# Fitting a minibinder to ribosomal protein S5-B

An exposed patch of greasy side chains poses a problem of fit: a binder has to cover uneven hydrocarbon while leaving nearby polar groups with water or a partner. On the fungal 40S ribosomal protein S5-B, the site was a set of helices rich in valine, isoleucine and leucine, beside a lysine-rich loop.

The target: MFHGRNNGKKLMAVRIVQHAFEIIHLLTDLNPIQVLVDAVVNTGPREDSTRIGSAGTVRRQAVDVSPLRRVNQAIALITTGARESAFRNVKTIAECLADELVNAAKGSSNSYAIKKKDELERVAKSNR

The starting 64-residue minibinder: EEEISFKEFLEIIKEKIKEGEFSKEEKIIGLIGGAILALMFNEEENIEEAIELTFEEIIKIKKQ

Predicted complex (target, then binder):
């Protein structure tokens, strides 16, 4: 018998995402998957700095980011933004996630993920 | 406290994909993005099964 929570059968985080999708549909009248796809495309950095060298001073070099890594980084940025907003706000995590996704899909600088993506690409561009 | 399984969530994503007009690549992005999003909030769960389920769905899309 396993201690603690049920493995792989019940996921509270899945309910959060489901609720966020419902909120997106209510706010925009759009397919929430379309909003998600647009947000990922807008927030996935095409270039990122990769640490090269080991002798103390590190010179970052721009490298192309693989398609899967772009999706993973985009989602990581989006979830970080949603959590930061929920921590400082009375809104639920699902509301914050929905707002972040909608803003990221629009390319709005109100999105944490858009701001961080632009910062990462600016740094990568300056290293070229 | 209404909870659904990751498998049930993937079915919801698949339904939303069918309702829209998505290229094959956009279907894969939506599926992977939704799956990773759910897993990012649920790091203490058994994510290996969830990854395998998602991979199976990606293979089906690529075979279309």
């Amino acid at each position: 018998m396993f201690h603690g929570r049920n493995n792989g059968k019940k996921l509270m985080a899945v309910r959060i995402v489901q609720h966020a999708f419902e909120i997106i549909h209510l706010l925009t009248d759009l397919n929430p998957i379309q909003v998600l796809v647009d947000a990922v495309v807008n927030t996935g950095p095409r270039e990122d700095s990769t640490r090269i060298g080991s002798a103390g001073t590190v010179r970052r070099q721009a490298v192309d980011v693989s398609p899967l890594r772009r999706v993973n980084q985009a989602i990581a940025l989006i979830t970080t933004g949603a959590r930061e907003s929920a921590f400082r706000n009375v809104k639920t995590i699902a509301e914050c996630l929905a707002d972040e996704l909608v803003n990221a899909a629009k390319g709005s600088s109100n999105s944490y993920a858009i701001k961080k993506k632009d910062e990462l690409e600016r740094v990568a561009k300056s290293n070229r | 406290e209404e909870e659904i399984s990751f498998k049930e969530f993937l079915e919801i994503i698949k339904e939303k994909i069918k309702e829209g007009e998505f290229s094959k690549e956009e279907k894969i992005i939506g599926l992977i993005g939704g799956a990773i999003l759910a897993l990012m909030f649920n790091e203490e769960e058994n994510i290996e099964e969830a990854i395998e389920l998602t991979f199976e769905e990606i293979i089906k899309i690529k075979k279309q």

All structures were computed, and the effect of each edit was inferred from the modelled interface rather than measured. Each design was compared with the best so far, the working design.

## Design 1

Phe22Leu + Asn46Tyr was predicted to be severely damaging. The binder's Phe22, in the loop between its first two helices, had rested on target Ile33 and Gln34, while Asn46, in a later loop, had no lasting contact. Losing the ring may have mattered, but the variant had no reliable placement, leaving the cause open.

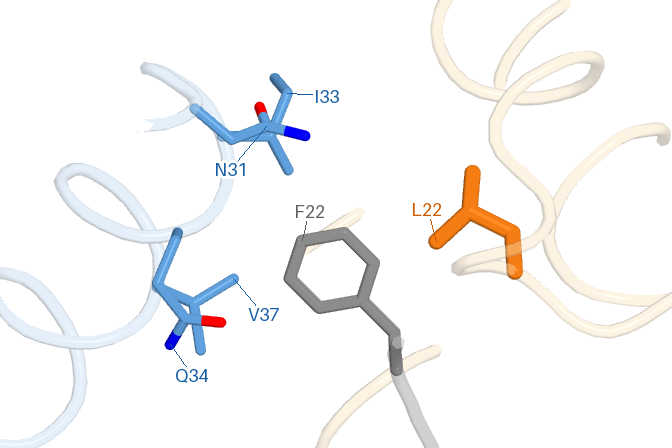
Phe22Leu overlaid on the earlier pose near target Asn31, Ile33, Gln34 and Val37, with the old side chain gray, the new one orange and target residues blue. In every panel, a dashed line is a polar contact in that particular model; only those that persist from model to model count as bonds in the text.

## Design 2

With Phe9Asn + Ile29Leu + Glu45Val, the binder was expected to be far weaker, and its position became uncertain. Phe9, on its first helix, had covered target Val14, Val17 and Phe21. Ile29, on the second, had met target Val37 and Val40, and loop residue Glu45 had only grazed the target. A small polar amide replacing a ring on hydrophobic surface is a plausible but unisolated cause.

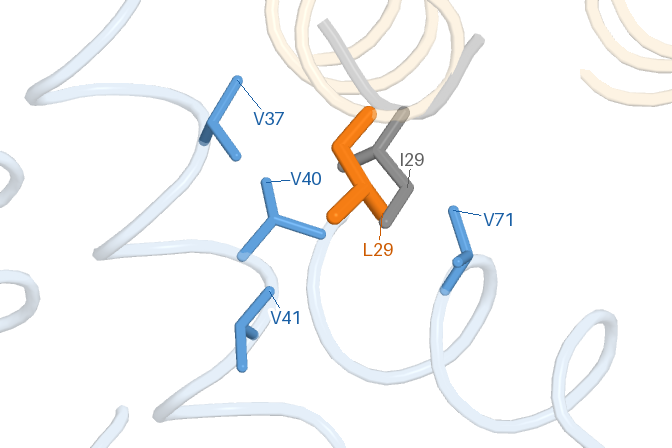
Ile29Leu beside target Val37, Val40, Val41 and Val71.

## Design 3

Lys16Tyr was predicted to be advantageous. On the binder's first helix, tyrosine kept lysine's backbone hydrogen bond with target Asn31 and its packing against Pro32 and Ile33, and also reached Phe21. A broad ring probably suited this nonpolar patch better than a flexible, charged chain. This became the working design.

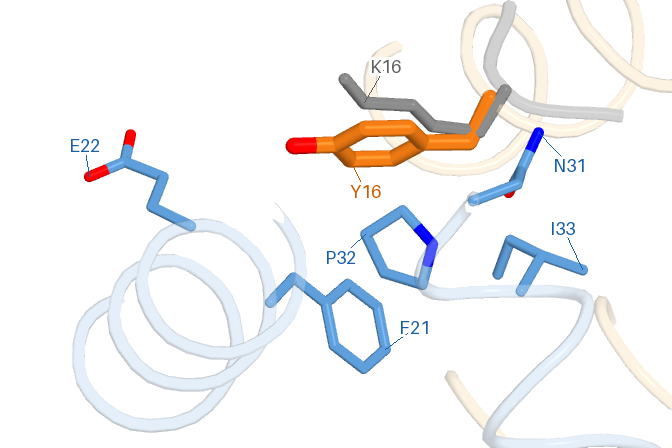
Lys16Tyr with target Phe21, Asn31, Pro32 and Ile33.

## Design 4

Ile12Thr + Ile32Val + Phe41Leu was predicted to be tolerated, without a gain, and was not kept. Binder position 12 lost its contact with target Gln18, while the shorter Val32 still met target Leu68 and Val71. Leu41, ending the second helix, only brushed the target pocket that phenylalanine had occupied, including Ala13, Thr79, Ile93 and Leu97. The contacts do not explain why these losses cost so little.

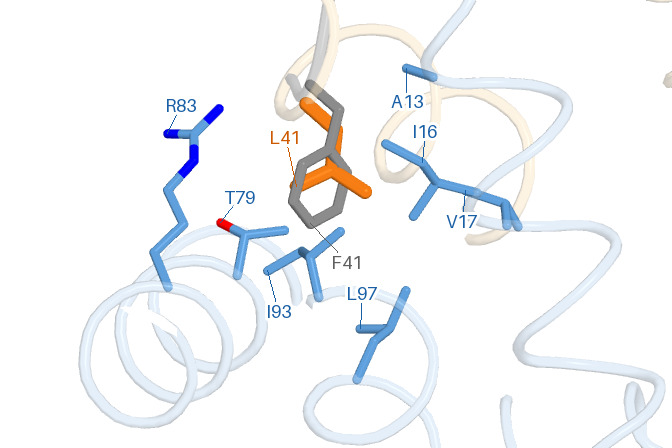
Phe41Leu among target Ala13, Thr79, Arg83, Ile93 and Leu97.

## Design 5

Gly34Val + Ala38Val gave what was expected to be a stronger binder. Both small residues on the second helix had hardly reached the target. Now Val34 met target Phe21, and Val38 met target Val14 and Val17. The binder's Phe9 and Ile13 also gained contact with Phe21, although Tyr16 lost it. The added hydrocarbon probably filled spare room, and both edits entered the working design.

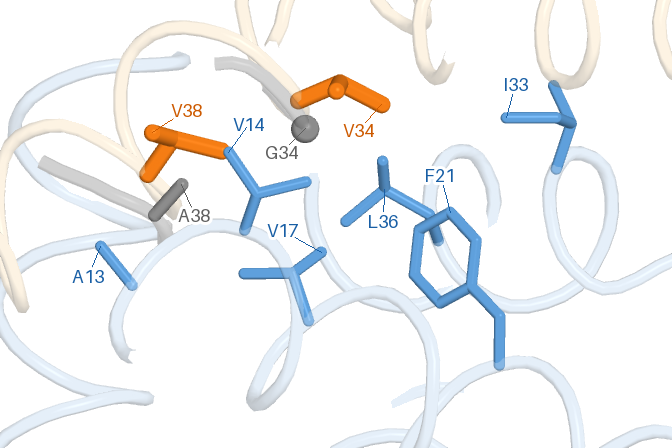
Gly34Val and Ala38Val near target Val14, Val17, Phe21 and Leu36.

## Design 6

For Phe22Tyr + Phe41Tyr + Glu44Leu, the prediction was a much weaker binder, with no dependable pose. The edits put hydroxyls on the binder rings facing target Ile33 and Ile93, and removed a loop carboxylate beside target Lys9. Burying an unpaired hydroxyl or losing a favorable charge could each be costly, but their effects could not be separated.

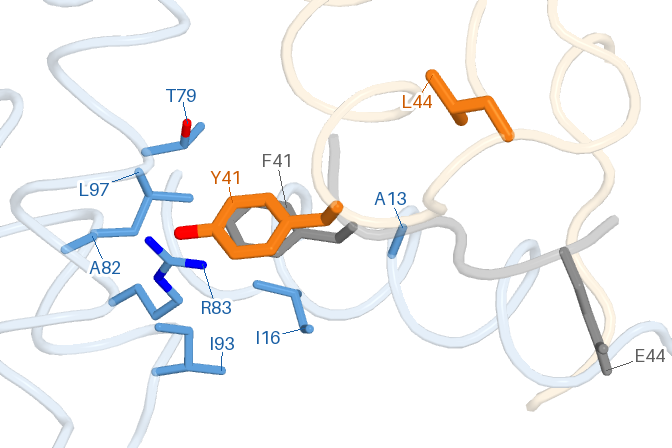
Phe41Tyr and Glu44Leu, with target Ala13, Ile16, Thr79, Arg83, Ile93 and Leu97.

## Design 7

Glu26Lys + Ile36Tyr + Asn46Asp left predicted binding about the same. On the binder's second helix, Tyr36 kept isoleucine's contacts with target Val71, Asn72 and Ile75 and added Leu68. Lys26 still lay against target Val37, and Asp46 had no stable partner. The ring evidently had room, but the working design stayed as it was.

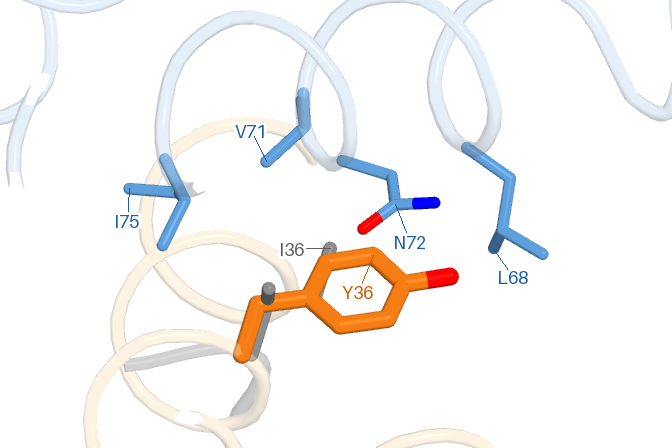
Ile36Tyr against target Leu68, Val71, Asn72 and Ile75.

## Design 8

Ser5Ala + Glu25Asp + Ile32Trp was predicted to be neutral and was set aside. The binder's Trp32 retained target Leu68 and Val71 and added a hydrogen bond to Asn72, while its neighbor Ile36 lost target Val71, perhaps offsetting the gain. Binder positions 5 and 25 had little or no contact either way.

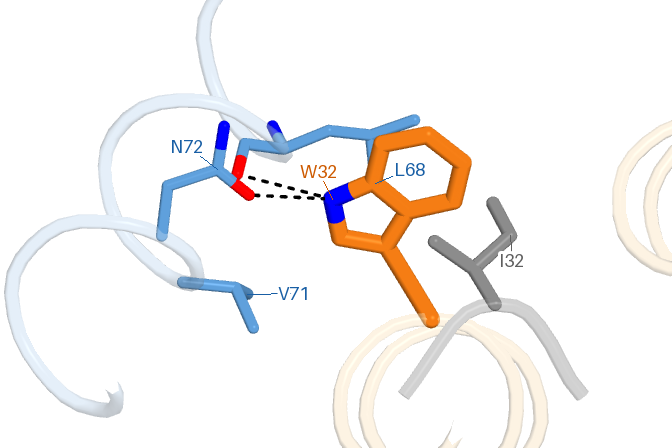
Ile32Trp near target Leu68, Val71 and Asn72.

## Design 9

Lys63Asn made no appreciable difference to predicted binding and was not retained. Near the end of the binder's third helix, neither side chain engaged the target.

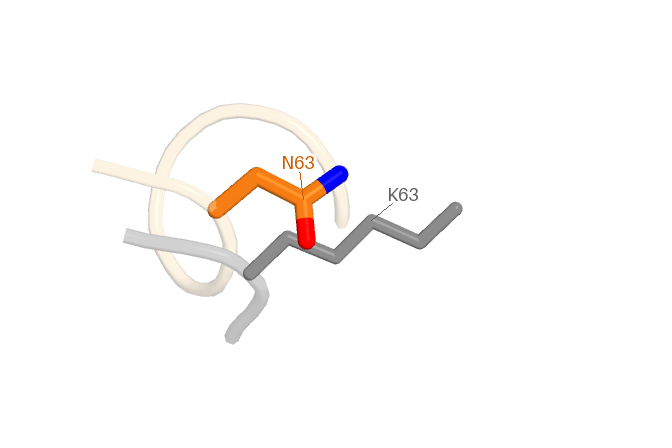
Lys63Asn, with no target residue close enough to draw.

## Design 10

On its own, Glu26Lys was predicted to be tolerated but was not adopted. Both binder side chains leaned on target Val37, presumably through their methylene groups, which would explain why reversing the charge mattered little.

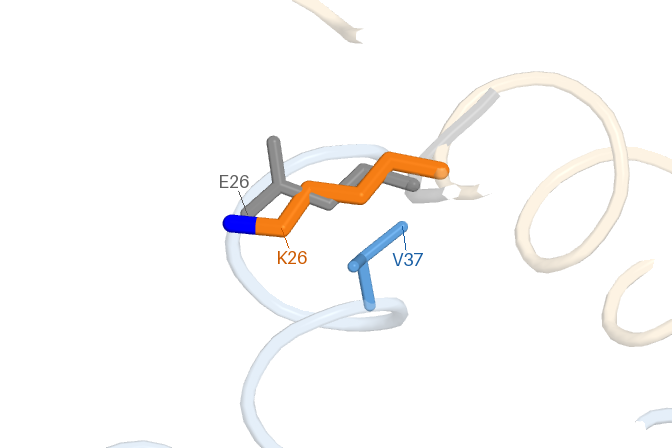
Glu26Lys beside target Val37.

## Design 11

Asn46Asp alone was expected to leave binding essentially unchanged. The binder's previously unpartnered loop position formed a salt bridge with target Lys10. Exposed ion pairs often barely repay the water they displace, which may apply here. Asn46 stayed.

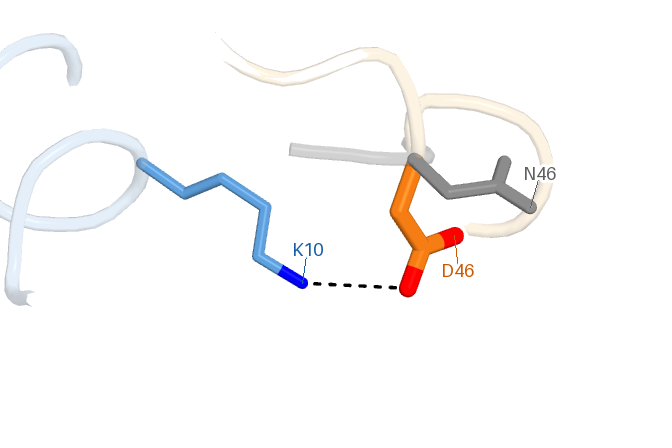
Asn46Asp with target Lys10.

## Design 12

Phe22Tyr + Glu26Met + Ile36Leu was expected to make a weaker binder. Its Tyr22 gained hydrogen bonds to target Gln34 but lost contact with Asn31, and Met26 scarcely reached target Val37. Leu36 kept isoleucine's partners, while the binder's Leu37 lost target Leu97. The new hydrogen bonds apparently did not compensate for the looser packing.

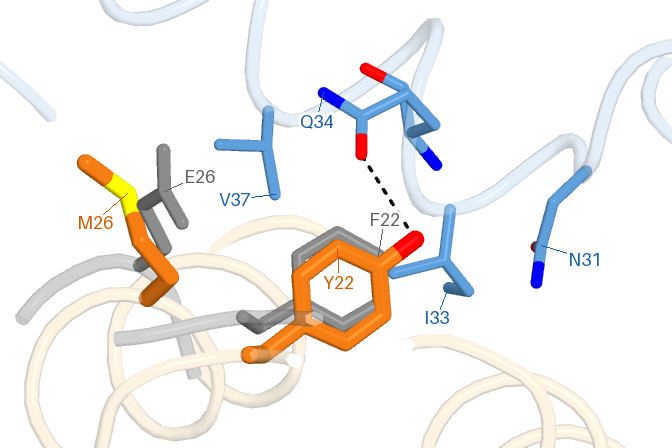
Phe22Tyr and Glu26Met near target Asn31, Ile33, Gln34 and Val37.

## Design 13

Ile32Leu + Ile36Tyr + Ala50Ile was predicted to be advantageous and became the working design. Binder Leu32 kept target Leu68 but lost Val71, and Tyr36 covered Val71, Asn72 and Ile75 as isoleucine had. On the third helix, the previously detached position 50 now brushed target Leu11, and the binder's Glu44 and Asn46 settled against that leucine too. Since Tyr36 had appeared in a neutral design, the gain may have arisen around Leu11, though no edit was isolated.

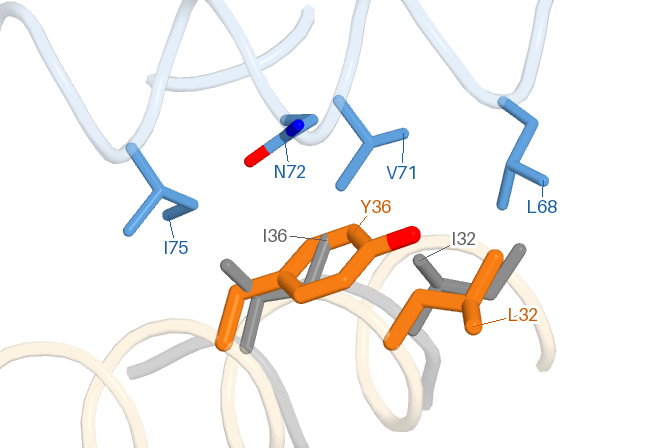
Ile32Leu and Ile36Tyr with target Leu68, Val71, Asn72 and Ile75.

## Design 14

Glu1Gln + Phe9Trp was predicted to be tolerated, with no advantage, and was dropped. The binder's first residue remained free. Trp9 covered the same target residues as phenylalanine (Val14, Val17, Gln18 and Phe21), while binder Leu37 lost Phe21. The smaller ring seemed sufficient.

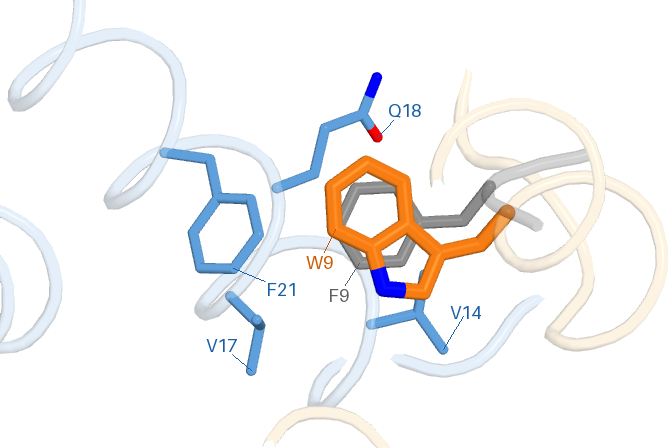
Phe9Trp over target Val14, Val17, Gln18 and Phe21.

## Design 15

Asn46Asp, now on the newer working design, was again predicted to be neutral. Aspartate formed a salt bridge with target Lys10, but binder positions 44 and 46 both let go of target Leu11. This looked like an even trade of packing for charge pairing, and it was not kept.

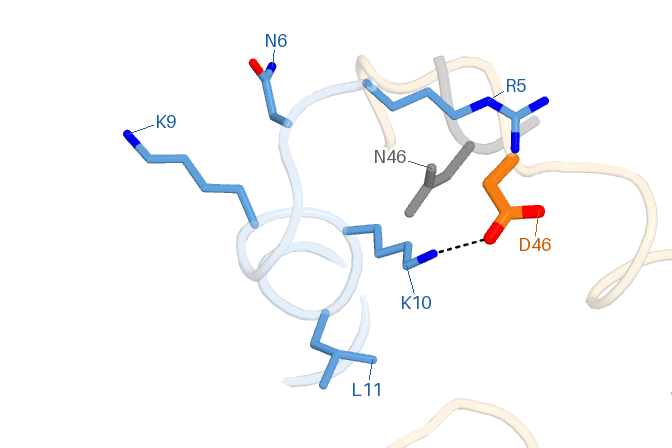
Asn46Asp near target Lys9, Lys10 and Leu11.

## Design 16

With Glu3Leu + Val34Pro + Asn46Val, the binder was expected to be stronger, and all three edits were kept. Near its N-terminus, Glu3 had touched target Lys10 and Arg15, whereas leucine lay against Leu11, Met12 and Arg15. Binder Val46 stayed on Leu11, and Glu8 gained a salt bridge with target Lys10. Pro34 kept target Phe21 and added Leu36, although proline can strain a helix. Better hydrophobic cover around Leu11 may have outweighed losses elsewhere, including binder Phe41's contact with target Leu97, but the credit is shared.

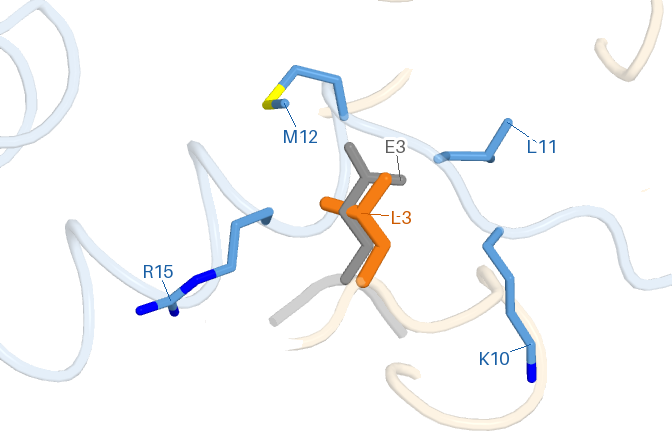
Glu3Leu with target Lys10, Leu11, Met12 and Arg15.

## What this target wants

The best design overall was design 16, with a confidently modelled interface and predicted binding far stronger than at the start. It carried Glu3Leu + Lys16Tyr + Ile32Leu + Gly34Pro + Ile36Tyr + Ala38Val + Asn46Val + Ala50Ile.

Its sequence: EELISFKEFLEIIKEYIKEGEFSKEEKIIGLLGPAYLVLMFNEEEVIEEIIELTFEEIIKIKKQ

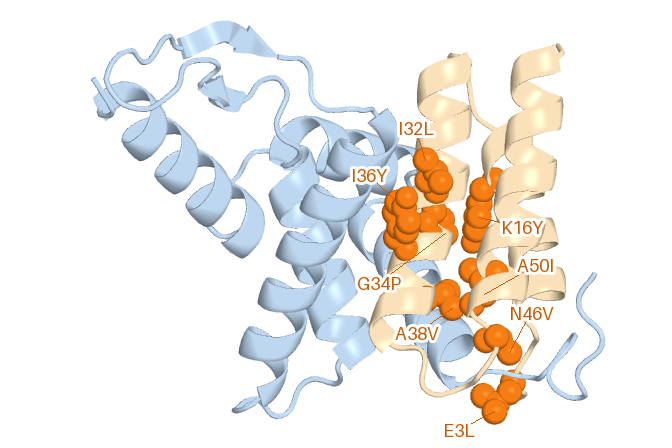
The whole final complex, with the target pale blue, the binder pale orange and side chains that differ from the start as orange spheres.

The predictions favored broad hydrophobic cover. The binder's second helix carried much of it, with Ile29 on target Val37 and Val40, Leu37 on Val17, Phe21, Ile75 and Leu97, and Phe41 in the pocket by Ile93. Compact nonpolar side chains suited binder positions 34 and 38, while 32 and 36 accepted aliphatic or aromatic ones.

Rings suited binder position 9, over target Val14 and Phe21, and positions 16 and 22, by target Ile33. Lys16Tyr was the only edit predicted to help in isolation. At the edge, the predictions favored a design with nonpolar binder residues 3, 46 and 50 around target Leu11, and glutamates 8 and 44 paired with target Lys10 and Lys9.

The predictions argued for caution about replacing binder Phe22, making position 9 small and polar, or adding a hydroxyl at 41, although each came only alongside other edits. They gave no reward for extra bulk at 9 or a salt bridge from 46, so new polar contacts looked a poor reason to give up close packing.